# Designing a nanobody against the 16 kDa phloem protein 1

The target is the 16 kDa phloem protein 1 of Cucurbita, the squash and pumpkin genus.

Target sequence: MGMGMMEVHLISGKGLQAHDPLNKPIDPYAEINFKGQERMSKVAKNAGPNPLWDEKFKFLAEYPGSGGDFHILFKVMDHDAIDGDDYIGDVKIDVKNLLAEGVRKGKSEMPPRMYHVLAHKIHFKGEIEVGVSFKLQGGGGCGGCYPWEN

Starting nanobody (VHH): QVQLQESGGGLVQPGGSLRLSCAASGFTFSYSYMYWVRQAPEKGLEWVSTIDPTGGNTYYKDSVKGRFTVSRDNAKNTLYLQMNSLKPEDAAQYYCAKGIPISESDDPSRFRETYRGQGTQVTVSS

Predicted starting complex, target first:
Amino acid sequence: MGMGMMEVHLISGKGLQAHDPLNKPIDPYAEINFKGQERMSKVAKNAGPNPLWDEKFKFLAEYPGSGGDFHILFKVMDHDAIDGDDYIGDVKIDVKNLLAEGVRKGKSEMPPRMYHVLAHKIHFKGEIEVGVSFKLQGGGGCGGCYPWEN
Amino acid sequence: QVQLQESGGGLVQPGGSLRLSCAASGFTFSYSYMYWVRQAPEKGLEWVSTIDPTGGNTYYKDSVKGRFTVSRDNAKNTLYLQMNSLKPEDAAQYYCAKGIPISESDDPSRFRETYRGQGTQVTVSS
């Protein structure tokens, strides 16, 4: 049983496919959820299909904890102040092995890579670039630290 | 169902102090970013303070830094705002809010509010 901080680095999108009957650039953003902890990225205004977010998000993470689902859920959206936001697709990233390694070794990392954005589990809508890291509370990187320290 | 109940407001002289409390229920308080916002007469809603889920990181509007301290007791599901050296411009209805942070590393004042309490009035007058 170990607890620490998981950090999600949402870097960029590539080839994101939006519904735009007026040919305007999409304004992509992401909603991120891990174990009921919700975060939102900034809106990449007028970024079109290849946004750059370059944002980091911190989550409390336990392993094995109460067990269950160890996926980070991303919902990629297109912001529209007039017509309401449009859904683009989802990404799920399994972090069970990351957390297991991090509890055993004090820290662990999944280097940035591209993940497929899928609408309704099957329709490819582009990709997002995401990296994930974990540091165990009291592990090798930060003795006596709490997960939310700046 | 989410409930947020503020208390501790009142009338105080300039330079005085008040401590606001917000009792929370109906959600996992220890997983949530919490916020203090305020609204003065004829003004819009104004962000005052943010606190992360563990209380390890706190953030303040520039005009209240050094005077206000946000804190939380996750065992009691309670959010606090200690307000010292109160000024007339601090007079407002104060609300605690539950929210989803937006770009928290860039701007801790940005969030999607999911619930806000009924508020407690702070009045500062000589």

The site centers on a target strand running through Gln37, Glu38, Arg39 and Met40, flanked by the loop residues Gly36, Ser41 and Lys42. Other strands contribute Tyr29, Glu31, Glu55, Phe57 and Leu60.

All structures and outcomes here are computed predictions, and no binding has been measured. Residues are numbered sequentially along each chain, without an antibody numbering scheme.

## 1. E104D

What happens when E104D shortens an acidic side chain in the binder's CDR3?

Predicted affinity falls sharply. In the starting design, Glu104 forms a salt bridge with target Arg39, whereas with aspartate the nanobody cannot be placed reliably. The charge is unchanged, so the shorter side chain may fail to reach a partner this design depends on. The starting sequence remains the best design so far.

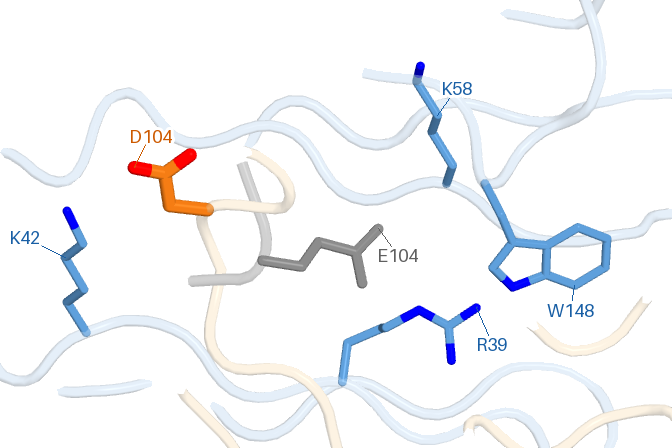
E104D is shown with the old side chain in gray, the new one in orange, and target Arg39, Lys42, Lys58 and Trp148 in blue. Each close-up shows one of several predicted models, with close polar atoms joined by dashes; the text goes by what most predictions agree on, which may be fewer bonds.

## 2. P101W

How does the design respond to P101W, a tryptophan for proline in CDR3?

There is a large fall in predicted affinity, and proline stays. Binder Pro101 rests against target Arg39 and shares a backbone hydrogen bond with target Met40. The tryptophan design has no dependable bound structure. Proline's ring restricts the backbone and may shape the loop for this pairing, while a bulky indole may crowd it.

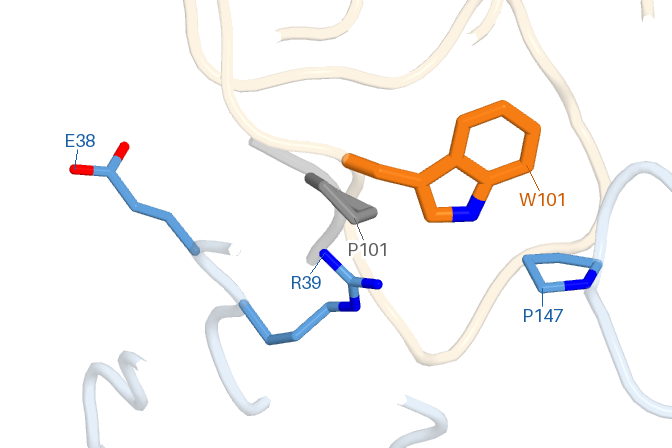
P101W appears beside target Glu38, Arg39 and Pro147.

## 3. T54D

What does T54D do by adding a negative charge to CDR2?

Predicted affinity drops steeply. Binder Thr54 lies against target Leu60 and Trp148, and with aspartate no clear binding arrangement emerges. A likely reason is the cost of stripping water from a carboxylate beside these hydrophobic side chains. Threonine is kept.

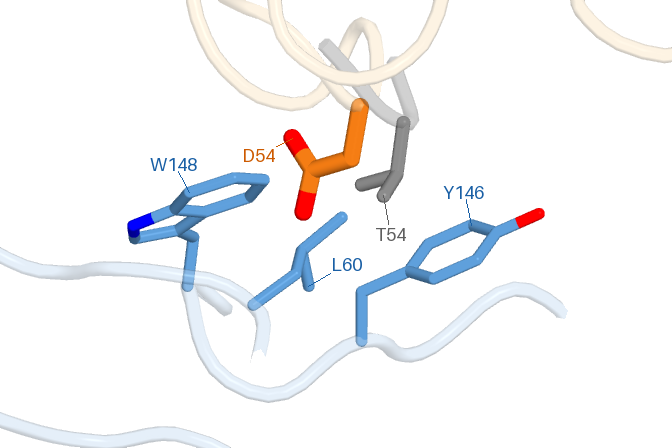
T54D is drawn with target Leu60, Tyr146 and Trp148.

## 4. P53E

What follows when P53E puts a negative charge at the neighboring CDR2 position?

Predicted affinity rises. Binder Pro53 touches target Trp148, while Glu53 forms a salt bridge with target Arg39. Elsewhere, binder Tyr31 loses contact with target Gln37, binder Asp52 leaves target Trp148, and binder Glu104 gives up its own bridge to Arg39. The arginine in effect changes partners, and the new pairing seems to outweigh the losses. P53E is carried forward.

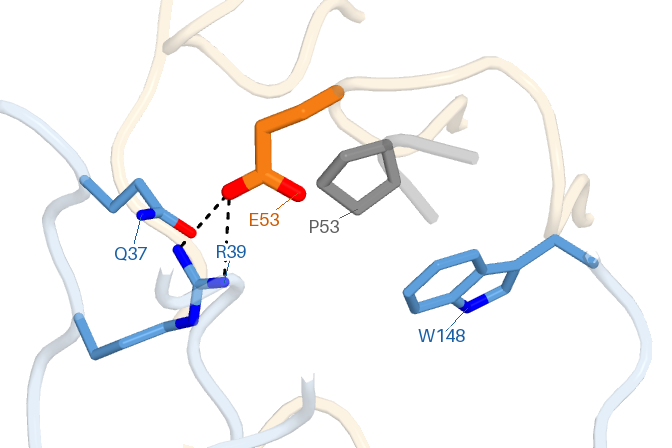
P53E is shown with target Gln37, Arg39 and Trp148.

## 5. Y31T

How does Y31T, which trades an aromatic ring in CDR1 for a small polar side chain, affect the design?

It raises predicted affinity. In the best design so far, binder Tyr31 sits against target Gly36. Thr31 keeps that contact and adds a hydrogen bond to the glycine's backbone, while binder Lys98 gains a salt bridge with target Glu38. Glycine leaves its backbone accessible, which plausibly suits a hydroxyl on a short side chain. Y31T joins P53E.

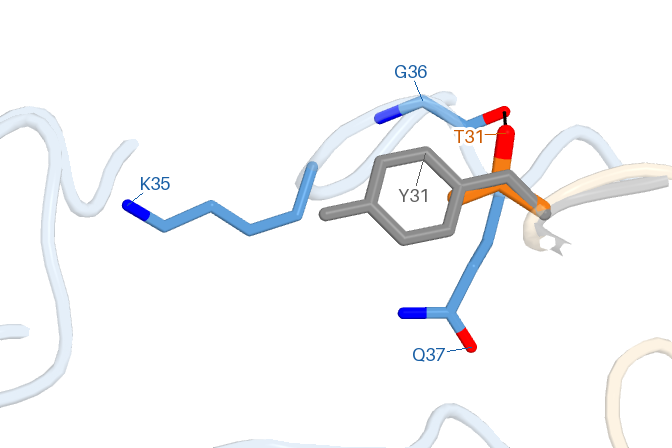
Y31T appears with target Lys35, Gly36 and Gln37.

## 6. E53T

What is the effect of E53T, which makes this CDR2 side chain shorter and neutral?

Predicted affinity falls a long way. Binder Glu53 contacts target Gln37 and pairs with Arg39, but Thr53 only grazes target Arg39 and Leu60. Binder Thr31 also loses its hold on target Gly36, and binder Lys98 its bridge to target Glu38. This suggests that glutamate helps position a wider part of the interface, and it is retained.

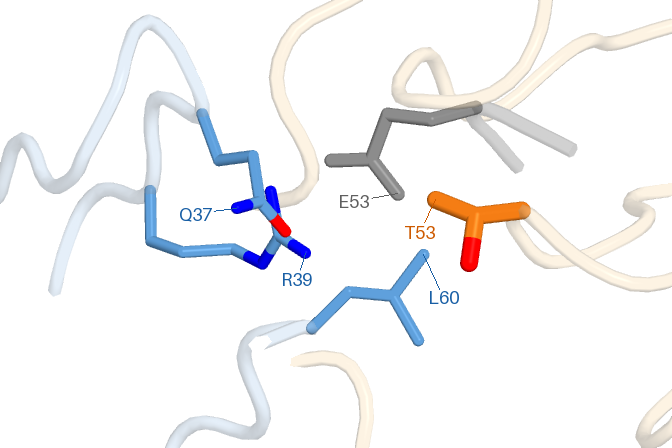
E53T is drawn beside target Gln37, Arg39 and Leu60.

## 7. Y33W and K98T

How does a design fare with both Y33W in CDR1 and K98T in CDR3?

Its predicted affinity falls. Binder Trp33 lies against target Arg39 as Tyr33 does, but Thr98 makes no consistent contact in place of Lys98's salt bridge with target Glu38. Binder Glu104 regains its bridge to Arg39, and binder Asp106 comes near the similarly charged target Glu55. The missing lysine is a plausible cause, though the effects of the substitutions cannot be separated. Neither is kept.

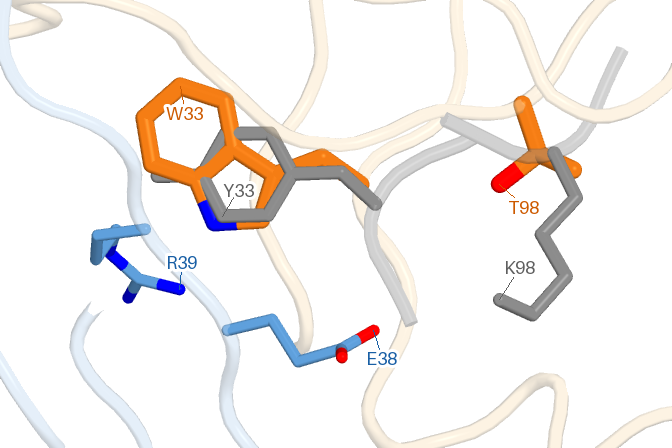
Y33W and K98T are shown with target Glu38 and Arg39.

## 8. N57I and S105I

What happens when N57I in CDR2 and S105I in CDR3 replace polar residues with isoleucine?

Together they lower predicted affinity. Binder Asn57 and Ser105 only brush target Trp148 and Lys56, respectively, and the isoleucines make fuller contact with the same partners. However, binder Thr31 loses both its hydrogen bond and its packing with target Gly36. The new contacts may shift the nanobody at CDR1's expense, but neither substitution can be singled out. Both are dropped.

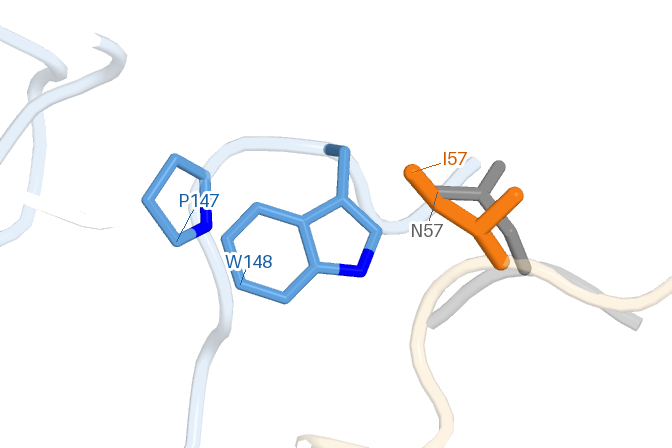
N57I appears next to target Pro147 and Trp148.

## 9. S103Y

What comes of S103Y, which keeps a hydroxyl in CDR3 but mounts it on an aromatic ring?

Predicted affinity falls sharply. Binder Ser103 pairs backbone to backbone with target Met40 and also hydrogen-bonds to target Glu55 and the backbone of Lys42. Tyr103 makes only glancing contact with Met40 and Glu55. The loss of even the backbone bond suggests that the ring is too large to let the loop lie against the strand. The best design so far keeps serine.

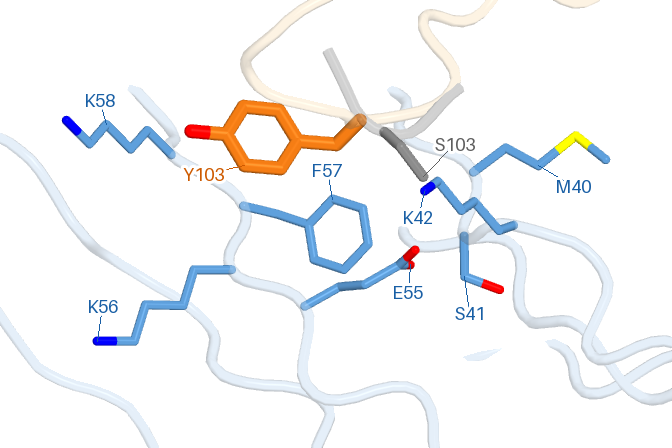
S103Y is shown among target residues including Met40, Ser41, Lys42, Glu55 and Phe57.

## 10. I102S

How does I102S, a change from a hydrophobic to a small polar residue in CDR3, turn out?

The fall in predicted affinity is large. Binder Ile102 nestles against target Met40, and the serine design has no well-defined position on the target. Serine probably offers too little nonpolar surface to cover the methionine, so the substitution is left behind.

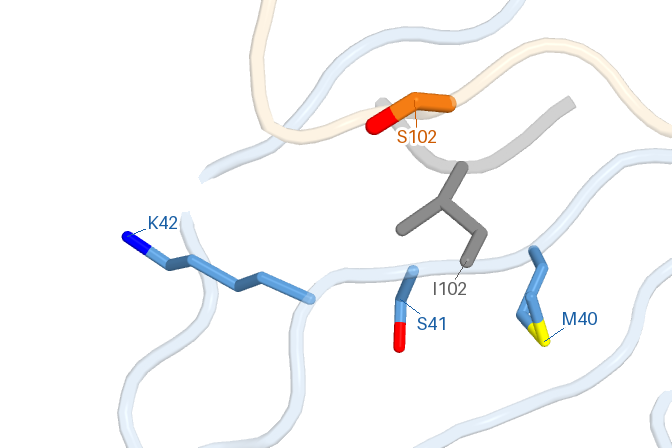
I102S is drawn with target Met40, Ser41 and Lys42.

## 11. I102D

What if the same CDR3 position takes a negative charge through I102D?

Predicted affinity again falls steeply. Ile102's contact with target Met40 gives way to a complex too uncertain to interpret. Although target Lys42 is nearby, an acid does not appear to compensate for the lost packing. Taken with the serine result, this points to a need for hydrophobic character, and isoleucine stays.

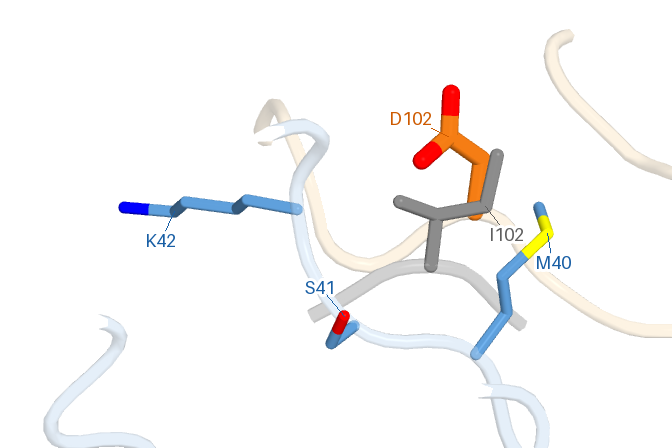
I102D appears alongside target Met40, Ser41 and Lys42.

## 12. E53Y

What does E53Y do by placing an aromatic side chain in CDR2?

It lowers predicted affinity greatly. Binder Glu53 touches target Gln37 and forms a salt bridge with Arg39, while the tyrosine design cannot be docked with any certainty. Aromatic rings can stack with arginine, but here tyrosine, like threonine, seems unable to stand in for a negative charge. Glutamate remains.

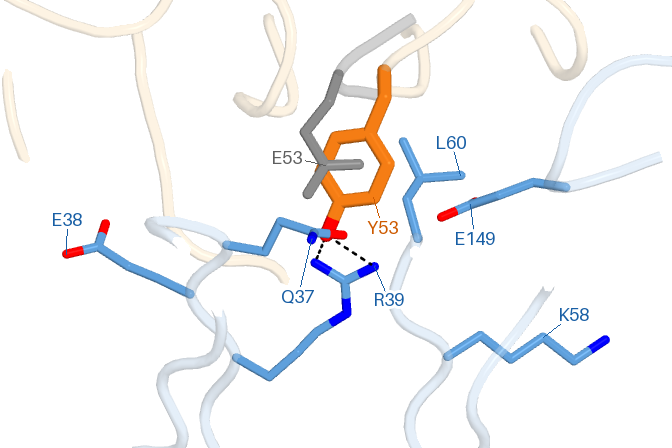
E53Y is shown with target residues including Gln37, Glu38, Arg39 and Leu60.

## 13. P101Y

How does the best design so far respond to P101Y in CDR3?

Predicted affinity takes a large fall. Binder Pro101 makes its backbone hydrogen bond with target Met40, but tyrosine leaves the binding arrangement unresolved. Both aromatic residues tried here behave alike, which could reflect added bulk, lost rigidity or both. Proline is retained.

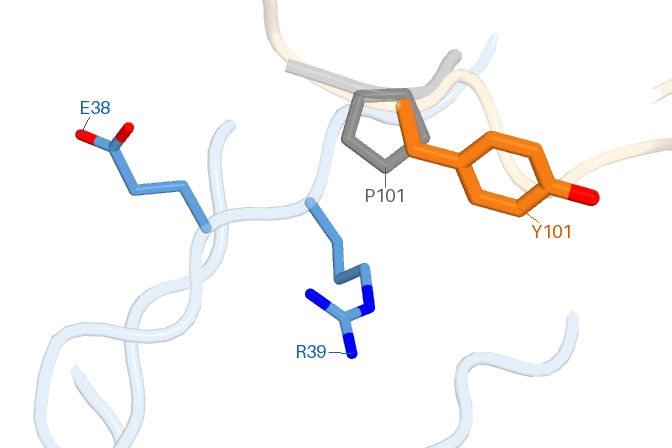
P101Y is drawn beside target Glu38 and Arg39.

## 14. Y33W and R112N

What results from combining Y33W in CDR1 with R112N in CDR3?

Predicted affinity falls. Binder Trp33 preserves the contact with target Arg39. Binder Asn112 still touches target Met40 but lacks Arg112's salt bridge with target Glu31. Meanwhile, binder Glu104 pairs with Arg39, and binder Arg110 approaches another positive charge, target Lys42. The lost bridge may matter, but Y33W is never tested alone and could also contribute. Neither substitution is carried forward.

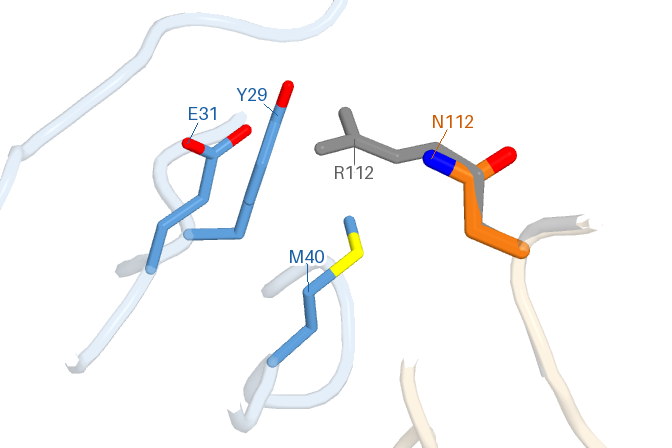
R112N appears with target Tyr29, Glu31 and Met40.

## 15. S103V and E104I

What happens when S103V and E104I make adjacent CDR3 residues hydrophobic?

Predicted affinity rises. Binder Val103 keeps the backbone bond with target Met40 and exchanges serine's other hydrogen bonds for packing against target Ser41, Lys42, Glu55 and Phe57. Binder Ile102 gains contact with Lys42 too. At binder position 104, neither the glutamate of the best design so far nor the new isoleucine holds a lasting contact.

Compact valine seems to fit where tyrosine does not, and Glu104 may be dispensable now that binder Glu53 pairs with target Arg39. Still, the gain can only be assigned to the two substitutions together. Both are kept.

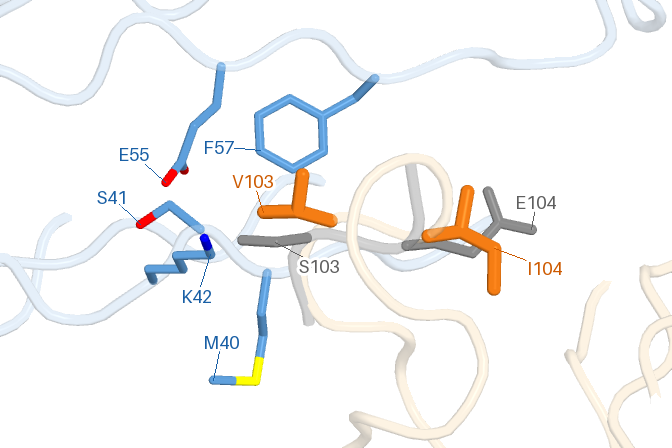
S103V and E104I are shown with target Met40, Ser41, Lys42, Glu55 and Phe57.

## 16. T31F

What is the effect of T31F, which puts a nonpolar ring in CDR1?

Predicted affinity falls sharply. Binder Phe31 still touches target Gly36 but lacks threonine's hydrogen bond to its backbone, and the salt bridge from binder Lys98 to target Glu38 disappears. These are the interactions that Y31T introduces, which supports a preference for a small hydrogen-bonding residue here. Threonine stays.

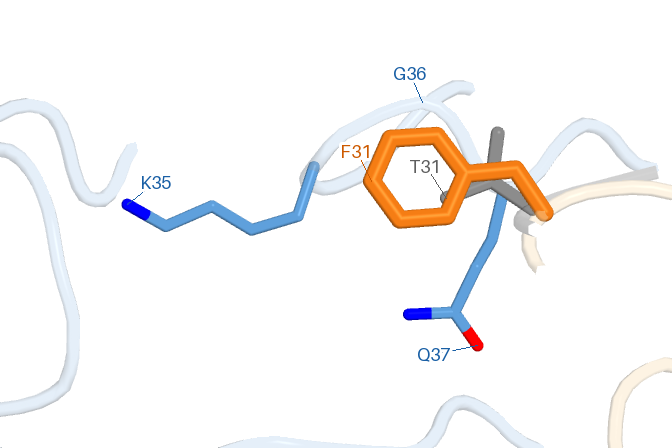
T31F is drawn next to target Lys35, Gly36 and Gln37.

## 17. R112V

How does the design fare when R112V replaces a long, charged CDR3 side chain with a short, hydrophobic one?

Its predicted affinity drops steeply. In the best design so far, binder Arg112 forms salt bridges with target Glu31 and Asp85, hydrogen-bonds to target Tyr29 and lies against target Met40. With valine, no trustworthy placement is found. Valine presumably lacks both the reach and the charge for this acidic patch, and arginine is kept.

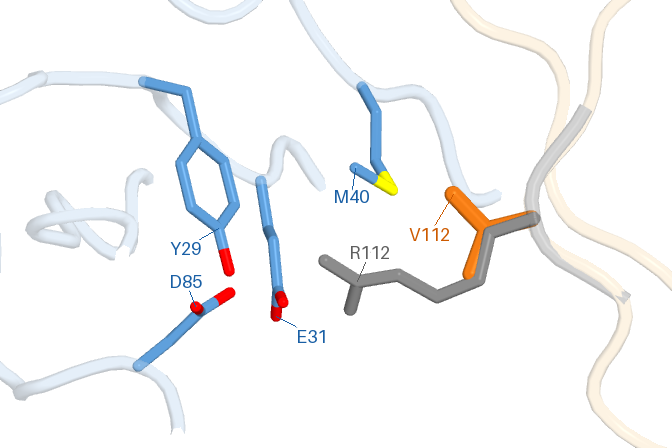
R112V is overlaid on the earlier design's pose, with target Tyr29, Glu31, Met40 and Asp85.

## The final design

The best design overall is design 15, which carries Y31T, P53E, S103V and E104I. Its predicted affinity is far above that of the starting nanobody, and its interface is modelled with confidence.

Final sequence: QVQLQESGGGLVQPGGSLRLSCAASGFTFSTSYMYWVRQAPEKGLEWVSTIDETGGNTYYKDSVKGRFTVSRDNAKNTLYLQMNSLKPEDAAQYYCAKGIPIVISDDPSRFRETYRGQGTQVTVSS

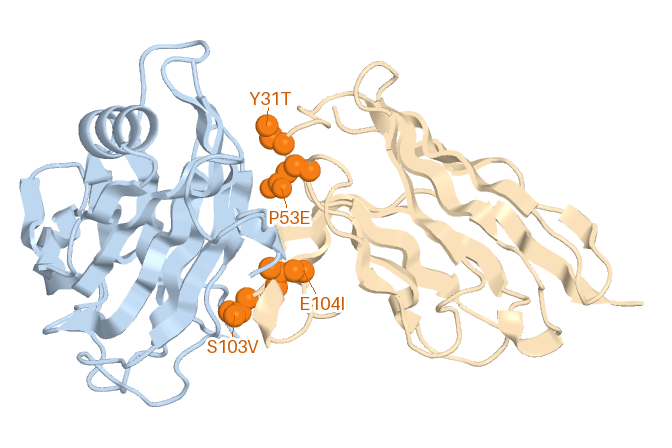
The whole final complex shows the target in pale blue and the binder in pale orange, with side chains that differ from the start as orange spheres.

## What this target wants from a binder

The predictions favor a CDR3 that lies along the target from Glu38 to Lys42, with binder positions 101 and 103 bonded to the backbone of target Met40. On the binder, Ile100 supplies packing, and the preferred residues are proline at 101, hydrophobic isoleucine at 102 and a compact side chain at 103, with Val103 alongside Ile104 faring best.

Around this core, they favor complementary charges: binder Glu53 with target Arg39, and binder Arg112 with target Glu31 and Asp85. Binder Lys98 and Asp106 also pair with target Glu38 and Lys42, respectively, although neither is tested alone. In CDR1, a small hydroxyl-bearing residue at 31 suits the backbone of target Gly36, while binder Tyr33 rests on target Arg39.

The predictions argue against aromatic residues at binder positions 31, 53, 101 and 103, small polar or acidic residues at 102, aspartate at 54, and removal of the charge at 53 or 112. Aspartate at 104 is also disfavored in the starting design. Added hydrophobic contact does not by itself ensure higher predicted affinity, so each substitution is best judged by its effect on the whole interface.